Antibody substitutions against a YsxB-like protein

Our target is a YsxB-like protein, with this sequence: MIKICIETDGYKFIGYNIFGHANFAPKGKDIVCSAVSSIAQTAILGLNEILKKNIIFEQDISLGFLKVMINNPDKDSDLIIRTMALALERLEKIYPQNISVKYNKLN

We start from this antibody Fv, its heavy chain (HC) and light chain (LC) each numbered sequentially: VH: QVQLVQSGAEVKKPGASVKVSCKASGYISNPIFIHWVRQAPGQGLEWMGYIVLYYNQAKYNEKFKGKATMTSDTSASTAYMELSSLRSDDTAVYYCARSEYYTPLLFKYWGQGTTVTVSS VL: DIVMTQSPSTLSASVGDRVTITCKASQSIGKFLAWYQQKPGKAPKLLISIASKLQSGVPSRFSGSGSGTEFTLTISSLQPDDFATYFCQQKFQSPTTFGQGTKLEIK

The two are predicted to dock like this:
Amino acid sequence: MIKICIETDGYKFIGYNIFGHANFAPKGKDIVCSAVSSIAQTAILGLNEILKKNIIFEQDISLGFLKVMINNPDKDSDLIIRTMALALERLEKIYPQNISVKYNKLN
Amino acid sequence: QVQLVQSGAEVKKPGASVKVSCKASGYISNPIFIHWVRQAPGQGLEWMGYIVLYYNQAKYNEKFKGKATMTSDTSASTAYMELSSLRSDDTAVYYCARSEYYTPLLFKYWGQGTTVTVSS
Amino acid sequence: DIVMTQSPSTLSASVGDRVTITCKASQSIGKFLAWYQQKPGKAPKLLISIASKLQSGVPSRFSGSGSGTEFTLTISSLQPDDFATYFCQQKFQSPTTFGQGTKLEIK
């Protein structure tokens, strides 16, 4: 299962974490993993290349791990994260045994 | 209840190696990051790296690459850290600490610490 | 690596005092800062996450504030149980780093 957590400080989205593998199909043929990865990487491009936000991301492909942290969130970065979240939640509805999406207020 | 129980104190000579264990117990429903943090006598805390329990995949602070090797035994829910080529300045308390994938680097649960003493 | 600098290194205070400990980051870390308490011979205890969020079971006399590069931990009315060493931690950029600690002693 791919576990996705979208993080907030109660006001803005401050980042997201993705961990694991979908286990929908063998490596190289797993369309669920590919869809999640594409959506998450597109959000990084929007944050980093378009909005020029001060972000840190860390990934480990073998773990299926991606962590994204936004130093200076604003309404534009929220728009990107909300769009990503909506896409991921729609995938979760289609593949509920392979994807889990949750929201976590970082205390 | 989540608990982290570490192996006992070790006294070693320079040049030896030591392997510290950290056993996780309680309900484990999510991927768990086991971090290793050292504290030299009278000093602050220094993050060494982590291993993801059940995945046997590690990430190291560059400073400790070559000194530390992190592994896990998934059947025993146990993380290990081996320190090689020990020197007197490796004398420290070594803690394991747990984070979840959704709060990485937030160290809510700690082991009791393992004192490693390296005496010439 | 992000250097975390705490001040003061040692603080002498009496029961009932208001104390403030500061932590400065060498570059902006947003709100990605935690505070820990450590008593002799014990593991650190998490007090505060994301600069200001008090952890469950931590007394309300503890508070945190700040963002960017400057952060404070405040104890509003010092109790005997609060004499310990306090560490800040940045969790924005790998490697995660700690301040050198502030030892809070009985005057």

All structures and binding changes here are predicted by a computational model rather than measured.

Our first variant is HC Y102D, in CDR-H3, and it brings a large predicted gain. The tyrosine rests against target C5. Aspartate keeps that contact and adds a salt bridge to target K102, so pairing with this positive charge is the likely benefit. This variant becomes the template, the best design so far, on which we build and against which we compare.

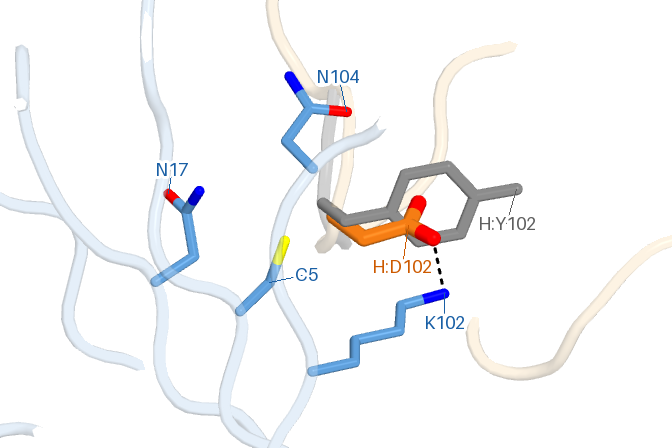
HC Y102D near target C5 and K102, with the old side chain gray, the new one orange and target residues blue. Each close-up shows one of several predicted models, with close polar atoms joined by dashes; a bond that most other predictions lack is treated as absent in the text.

Next is HC N30G, in CDR-H1, which comes out far behind in the prediction. Both residues only graze target K3, so the local contacts explain little, although LC Q93 also loses touch with target I56. Perhaps glycine makes the loop too flexible. We keep the asparagine.

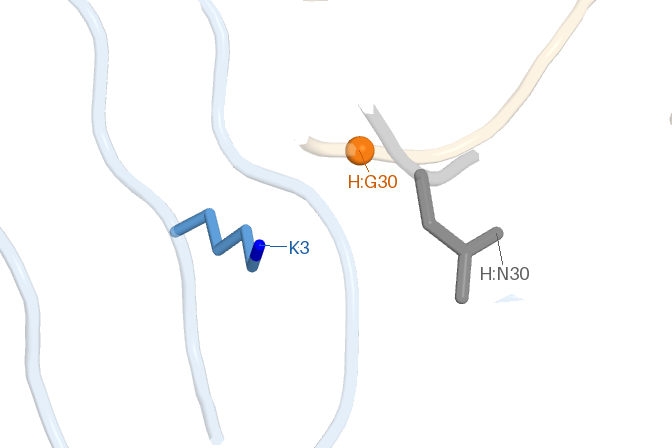
HC N30G beside target K3.

In the same loop, HC F33W leaves the prediction essentially unchanged. Either aromatic side chain lies against target F19 and F65. The larger ring finds no new partner, and some contacts elsewhere drop away, including HC V52 with target F19. Phenylalanine stays.

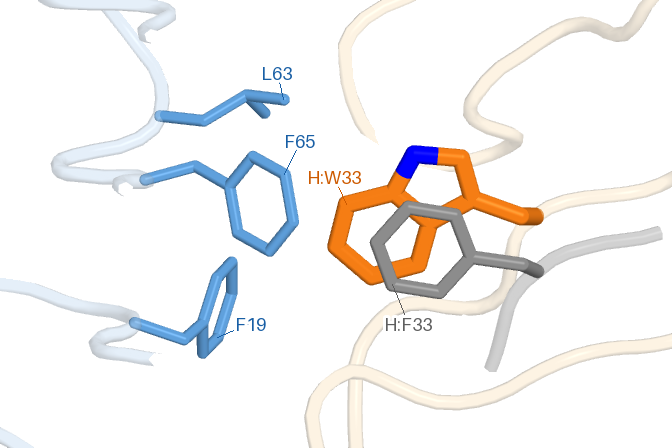
HC F33W with target F19, L63 and F65.

Moving to CDR-H2, we have HC Q57R, and the predicted effect is positive. In the template, glutamine simply leans on target L63. Arginine does that too, while forming a salt bridge with target D60 and a hydrogen bond with target S62. These polar links probably account for the gain, and we carry arginine forward.

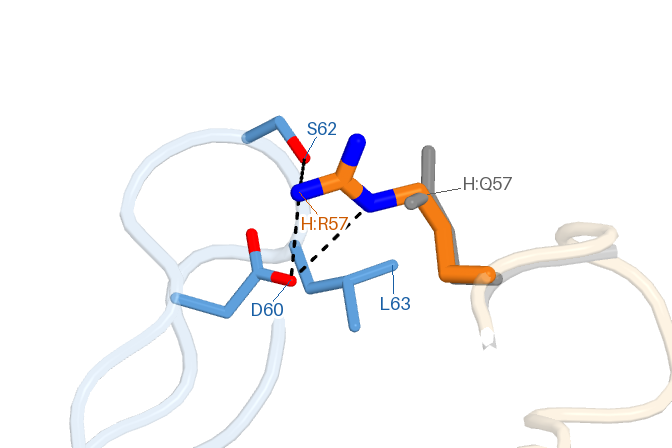
HC Q57R with target D60, S62 and L63.

Now take LC F92V, in CDR-L3. This variant is expected to be a much weaker binder. Phenylalanine spreads across target N54, I56, M69 and N71, whereas valine reaches only I56 and M69. Elsewhere, the salt bridge from LC K31 to target D9 disappears, while contacts with target N107 appear. Valine seems too small to cover this patch, and the template stands.

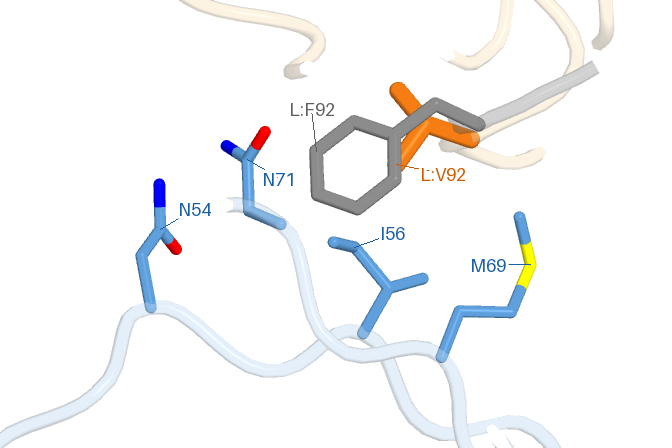
LC F92V among target N54, I56, M69 and N71.

At the same position, LC F92S gives a predicted loss, though a smaller one than valine. Serine trades the ring's packing for a hydrogen bond to target N71, and LC S28 and G30 lose their own bonds to that residue. The new bond may soften the damage, but both substitutions suggest that the broad ring matters, and we retain it.

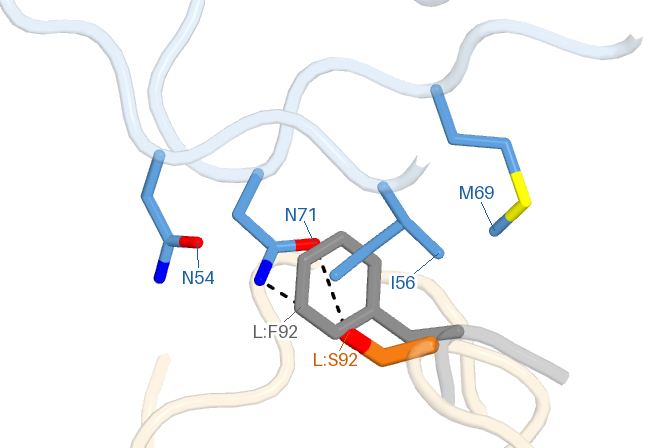
LC F92S among target N54, I56, M69 and N71.

Back in CDR-H1, HC P31D comes out ahead in the prediction. Proline touches target F19; aspartate preserves that contact and forms a salt bridge with target K3. Around it, HC N30 gains a hydrogen bond to target K3, and HC Y101 and D102 both engage target N17. Again, an acid facing a lysine appears to help, possibly by settling its neighbours too. This is our new template.

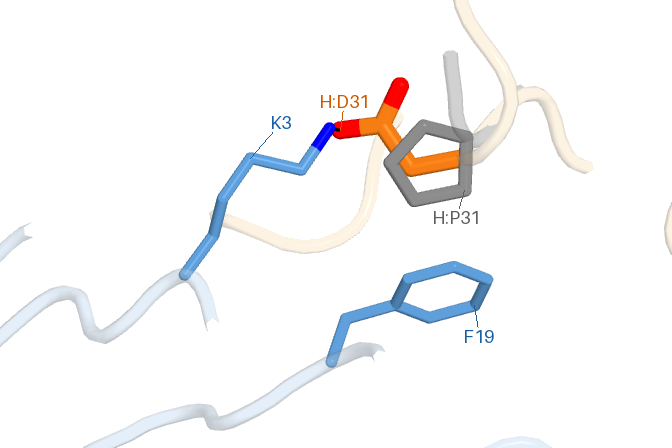
HC P31D beside target K3 and F19.

With HC D102I, in CDR-H3, the predicted effect is negative. Aspartate has its salt bridge to target K102, a backbone hydrogen bond with target N17 and contact with target C5. Isoleucine merely brushes target C5, E7 and N104. A nonpolar side chain cannot pair with the lysine, which plausibly explains the loss. Aspartate stays.

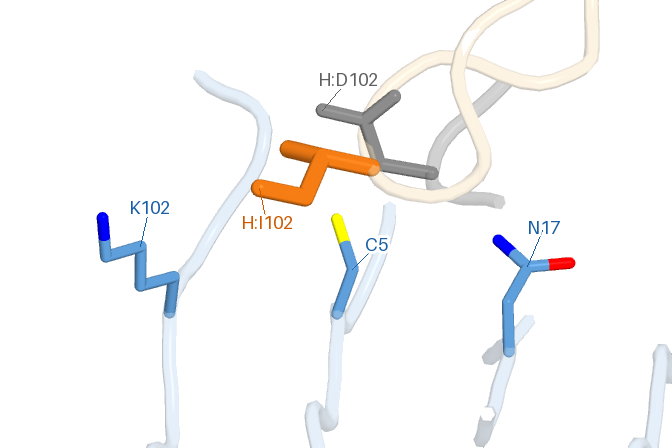
HC D102I with target C5, N17 and K102.

What about HC R57K, in CDR-H2? It comes out about level in the prediction. Lysine gives up contact with target L63 but maintains the salt bridge to target D60 and the hydrogen bond to target S62. Those polar links seem sufficient here. The template keeps arginine.

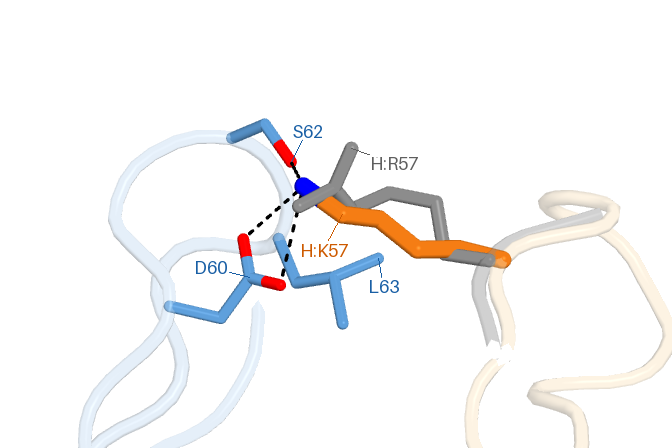
HC R57K with target D60, S62 and L63.

We turn to HC Y101E, in CDR-H3, and see a large predicted loss. Tyrosine lies across target K3, I4, C5, N17 and F19, while glutamate holds only K3 and F19. The neighbouring HC D102 also loses its backbone bond with target N17. Notice that a nearby lysine does not guarantee an acid a salt bridge. This position apparently depends on the ring's broad coverage, so tyrosine remains.

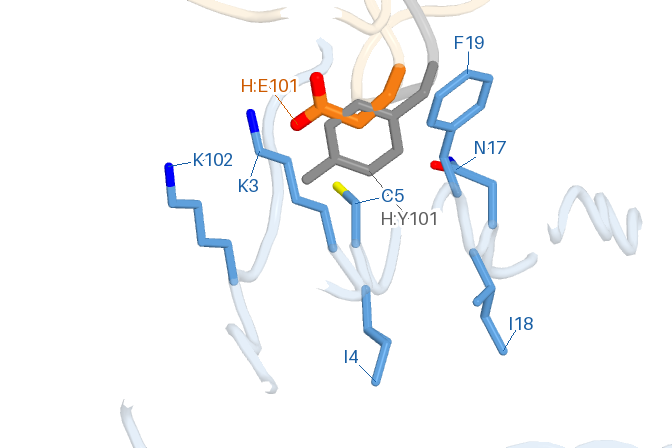
HC Y101E among target K3, I4, C5, N17 and F19.

One position along, HC D102E has a roughly neutral predicted effect. Glutamate reproduces the aspartate's contacts with target C5, N17 and K102, including the salt bridge. Set beside tyrosine and isoleucine, this suggests that negative charge matters more than exact length. We continue with aspartate.

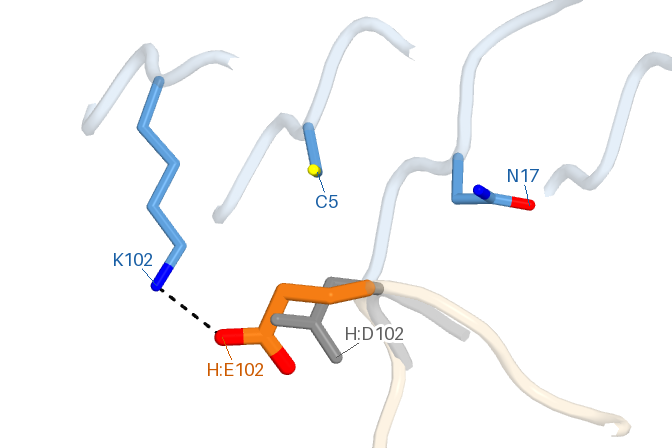
HC D102E with target C5, N17 and K102.

In CDR-L2, LC K53S is expected to bind about as well as the template. Lysine hydrogen-bonds to the backbone of target K105 and rests on target L106; serine only skims target L106 and N107. These contacts at the end of the target chain seem to contribute little. The template is unchanged.

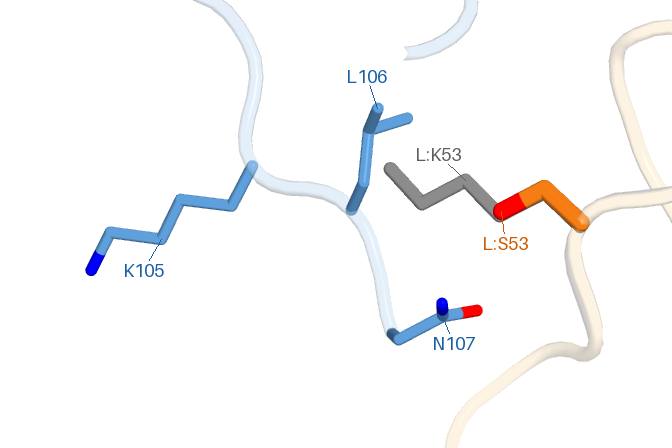
LC K53S near target K105, L106 and N107.

Now consider LC F32V, in CDR-L1, where the predicted effect is strongly negative. Phenylalanine spans the hydrophobic side chains of target I14 and M69, but valine reaches only M69. Other contacts slip as well, including the bond from LC K53 to target K105. The shorter side chain probably leaves this patch underfilled, and we keep the ring.

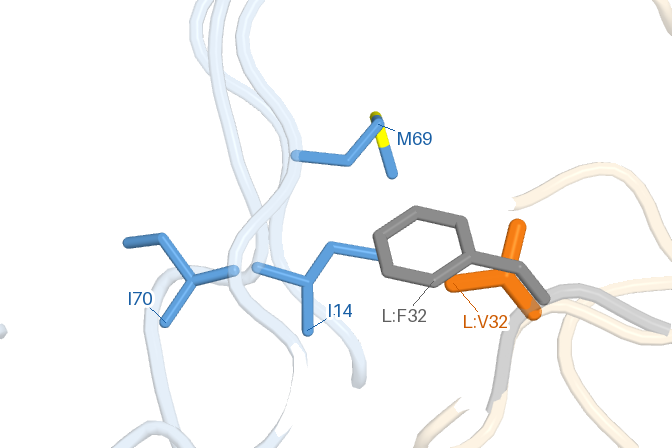
LC F32V with target I14, M69 and I70.

Returning to CDR-H2, HC R57W comes out far behind in the prediction. Tryptophan still touches target L63 and hydrogen-bonds to target D60, but the salt bridge and the bond to target S62 are gone. A bulky, rigid ring may be unable to satisfy both polar partners. Arginine remains.

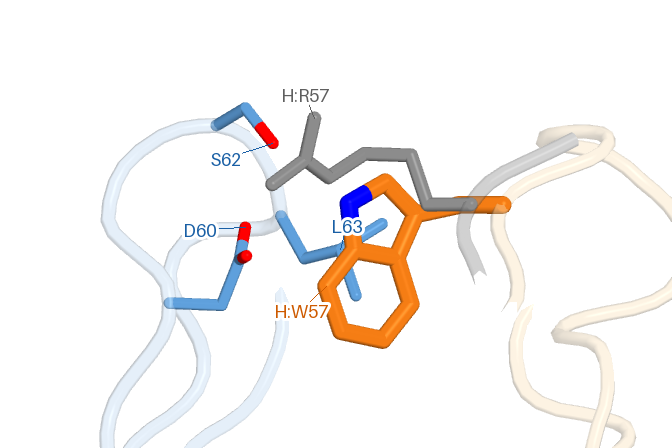
HC R57W with target D60, S62 and L63.

Our next variant, LC F32I in CDR-L1, is expected to be a far weaker binder. Like valine, isoleucine holds target M69 and loses target I14, and some HC contacts loosen too. Being hydrophobic appears insufficient without the reach or flat shape of phenylalanine, which stays in the template.

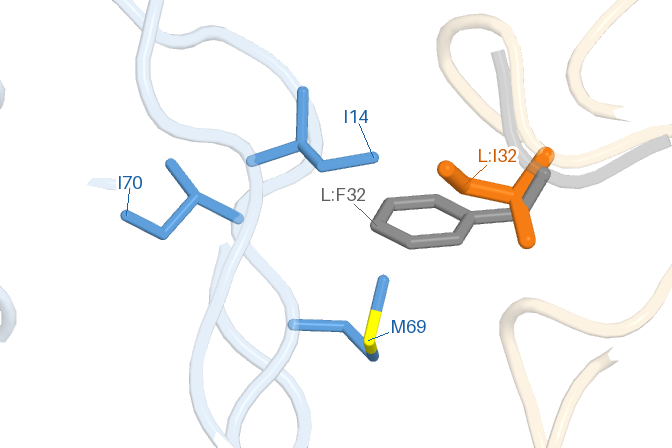
LC F32I with target I14, M69 and I70.

For HC R57N, in CDR-H2, there is no appreciable predicted change. Asparagine replaces the salt bridge with a hydrogen bond to target D60, while still bonding to target S62 and touching target L63. So positive charge seems optional. What arginine, lysine and asparagine share, and glutamine and tryptophan lack, is polar bonding to both D60 and S62. We stay with arginine.

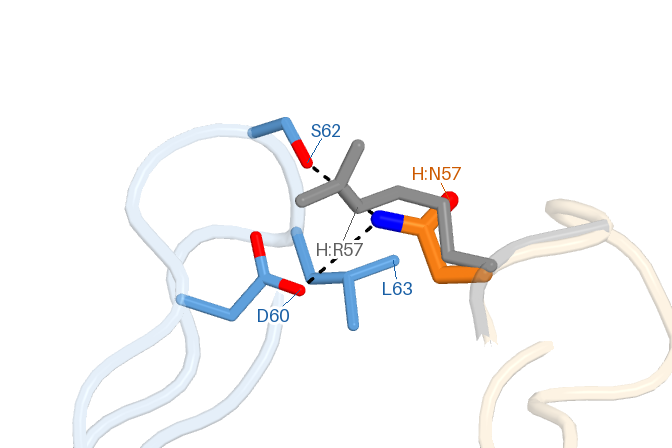
HC R57N with target D60, S62 and L63.

In CDR-L3, LC K91L comes out roughly even with the template in the prediction. Lysine and leucine each make only glancing contact with target M69, which may be why removing the charge matters so little. The substitution is not carried forward.

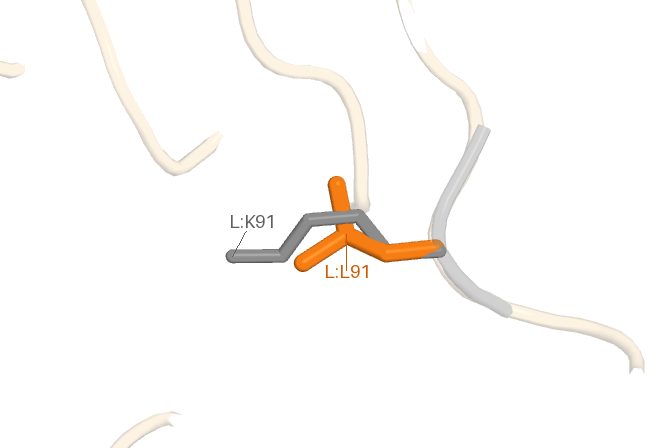
LC K91L, with no target residue close enough to be drawn.

The best design overall therefore combines HC P31D, Q57R and Y102D. It is expected to be a much stronger binder than the starting antibody, and its interface is predicted with confidence. Here is its sequence: VH: QVQLVQSGAEVKKPGASVKVSCKASGYISNDIFIHWVRQAPGQGLEWMGYIVLYYNRAKYNEKFKGKATMTSDTSASTAYMELSSLRSDDTAVYYCARSEYDTPLLFKYWGQGTTVTVSS VL: DIVMTQSPSTLSASVGDRVTITCKASQSIGKFLAWYQQKPGKAPKLLISIASKLQSGVPSRFSGSGSGTEFTLTISSLQPDDFATYFCQQKFQSPTTFGQGTKLEIK

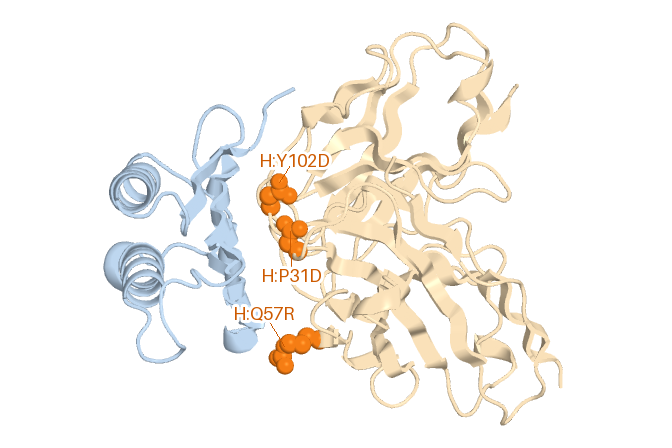
The whole final complex, with the target pale blue, the binder pale orange and the side chains that differ from the start as orange spheres.

So what does this target want from a binder? The predictions favor acids facing its lysines: aspartate at HC 31 for target K3, and aspartate or glutamate at HC 102 for target K102. At HC 57 they favor a polar side chain that engages both target D60 and S62, whether arginine, lysine or asparagine.

They also favor broad aromatic contacts, with HC Y101 across the surface around target C5 and F19, LC F32 over target I14 and M69, and LC F92 over target I56, M69 and N71. There is room for tryptophan at HC 33, serine at LC 53 or leucine at LC 91. What the predictions tell us to avoid is shrinking the rings at LC 32 and 92, or placing glutamate at HC 101, a hydrophobic residue at HC 102, tryptophan at HC 57 or glycine at HC 30.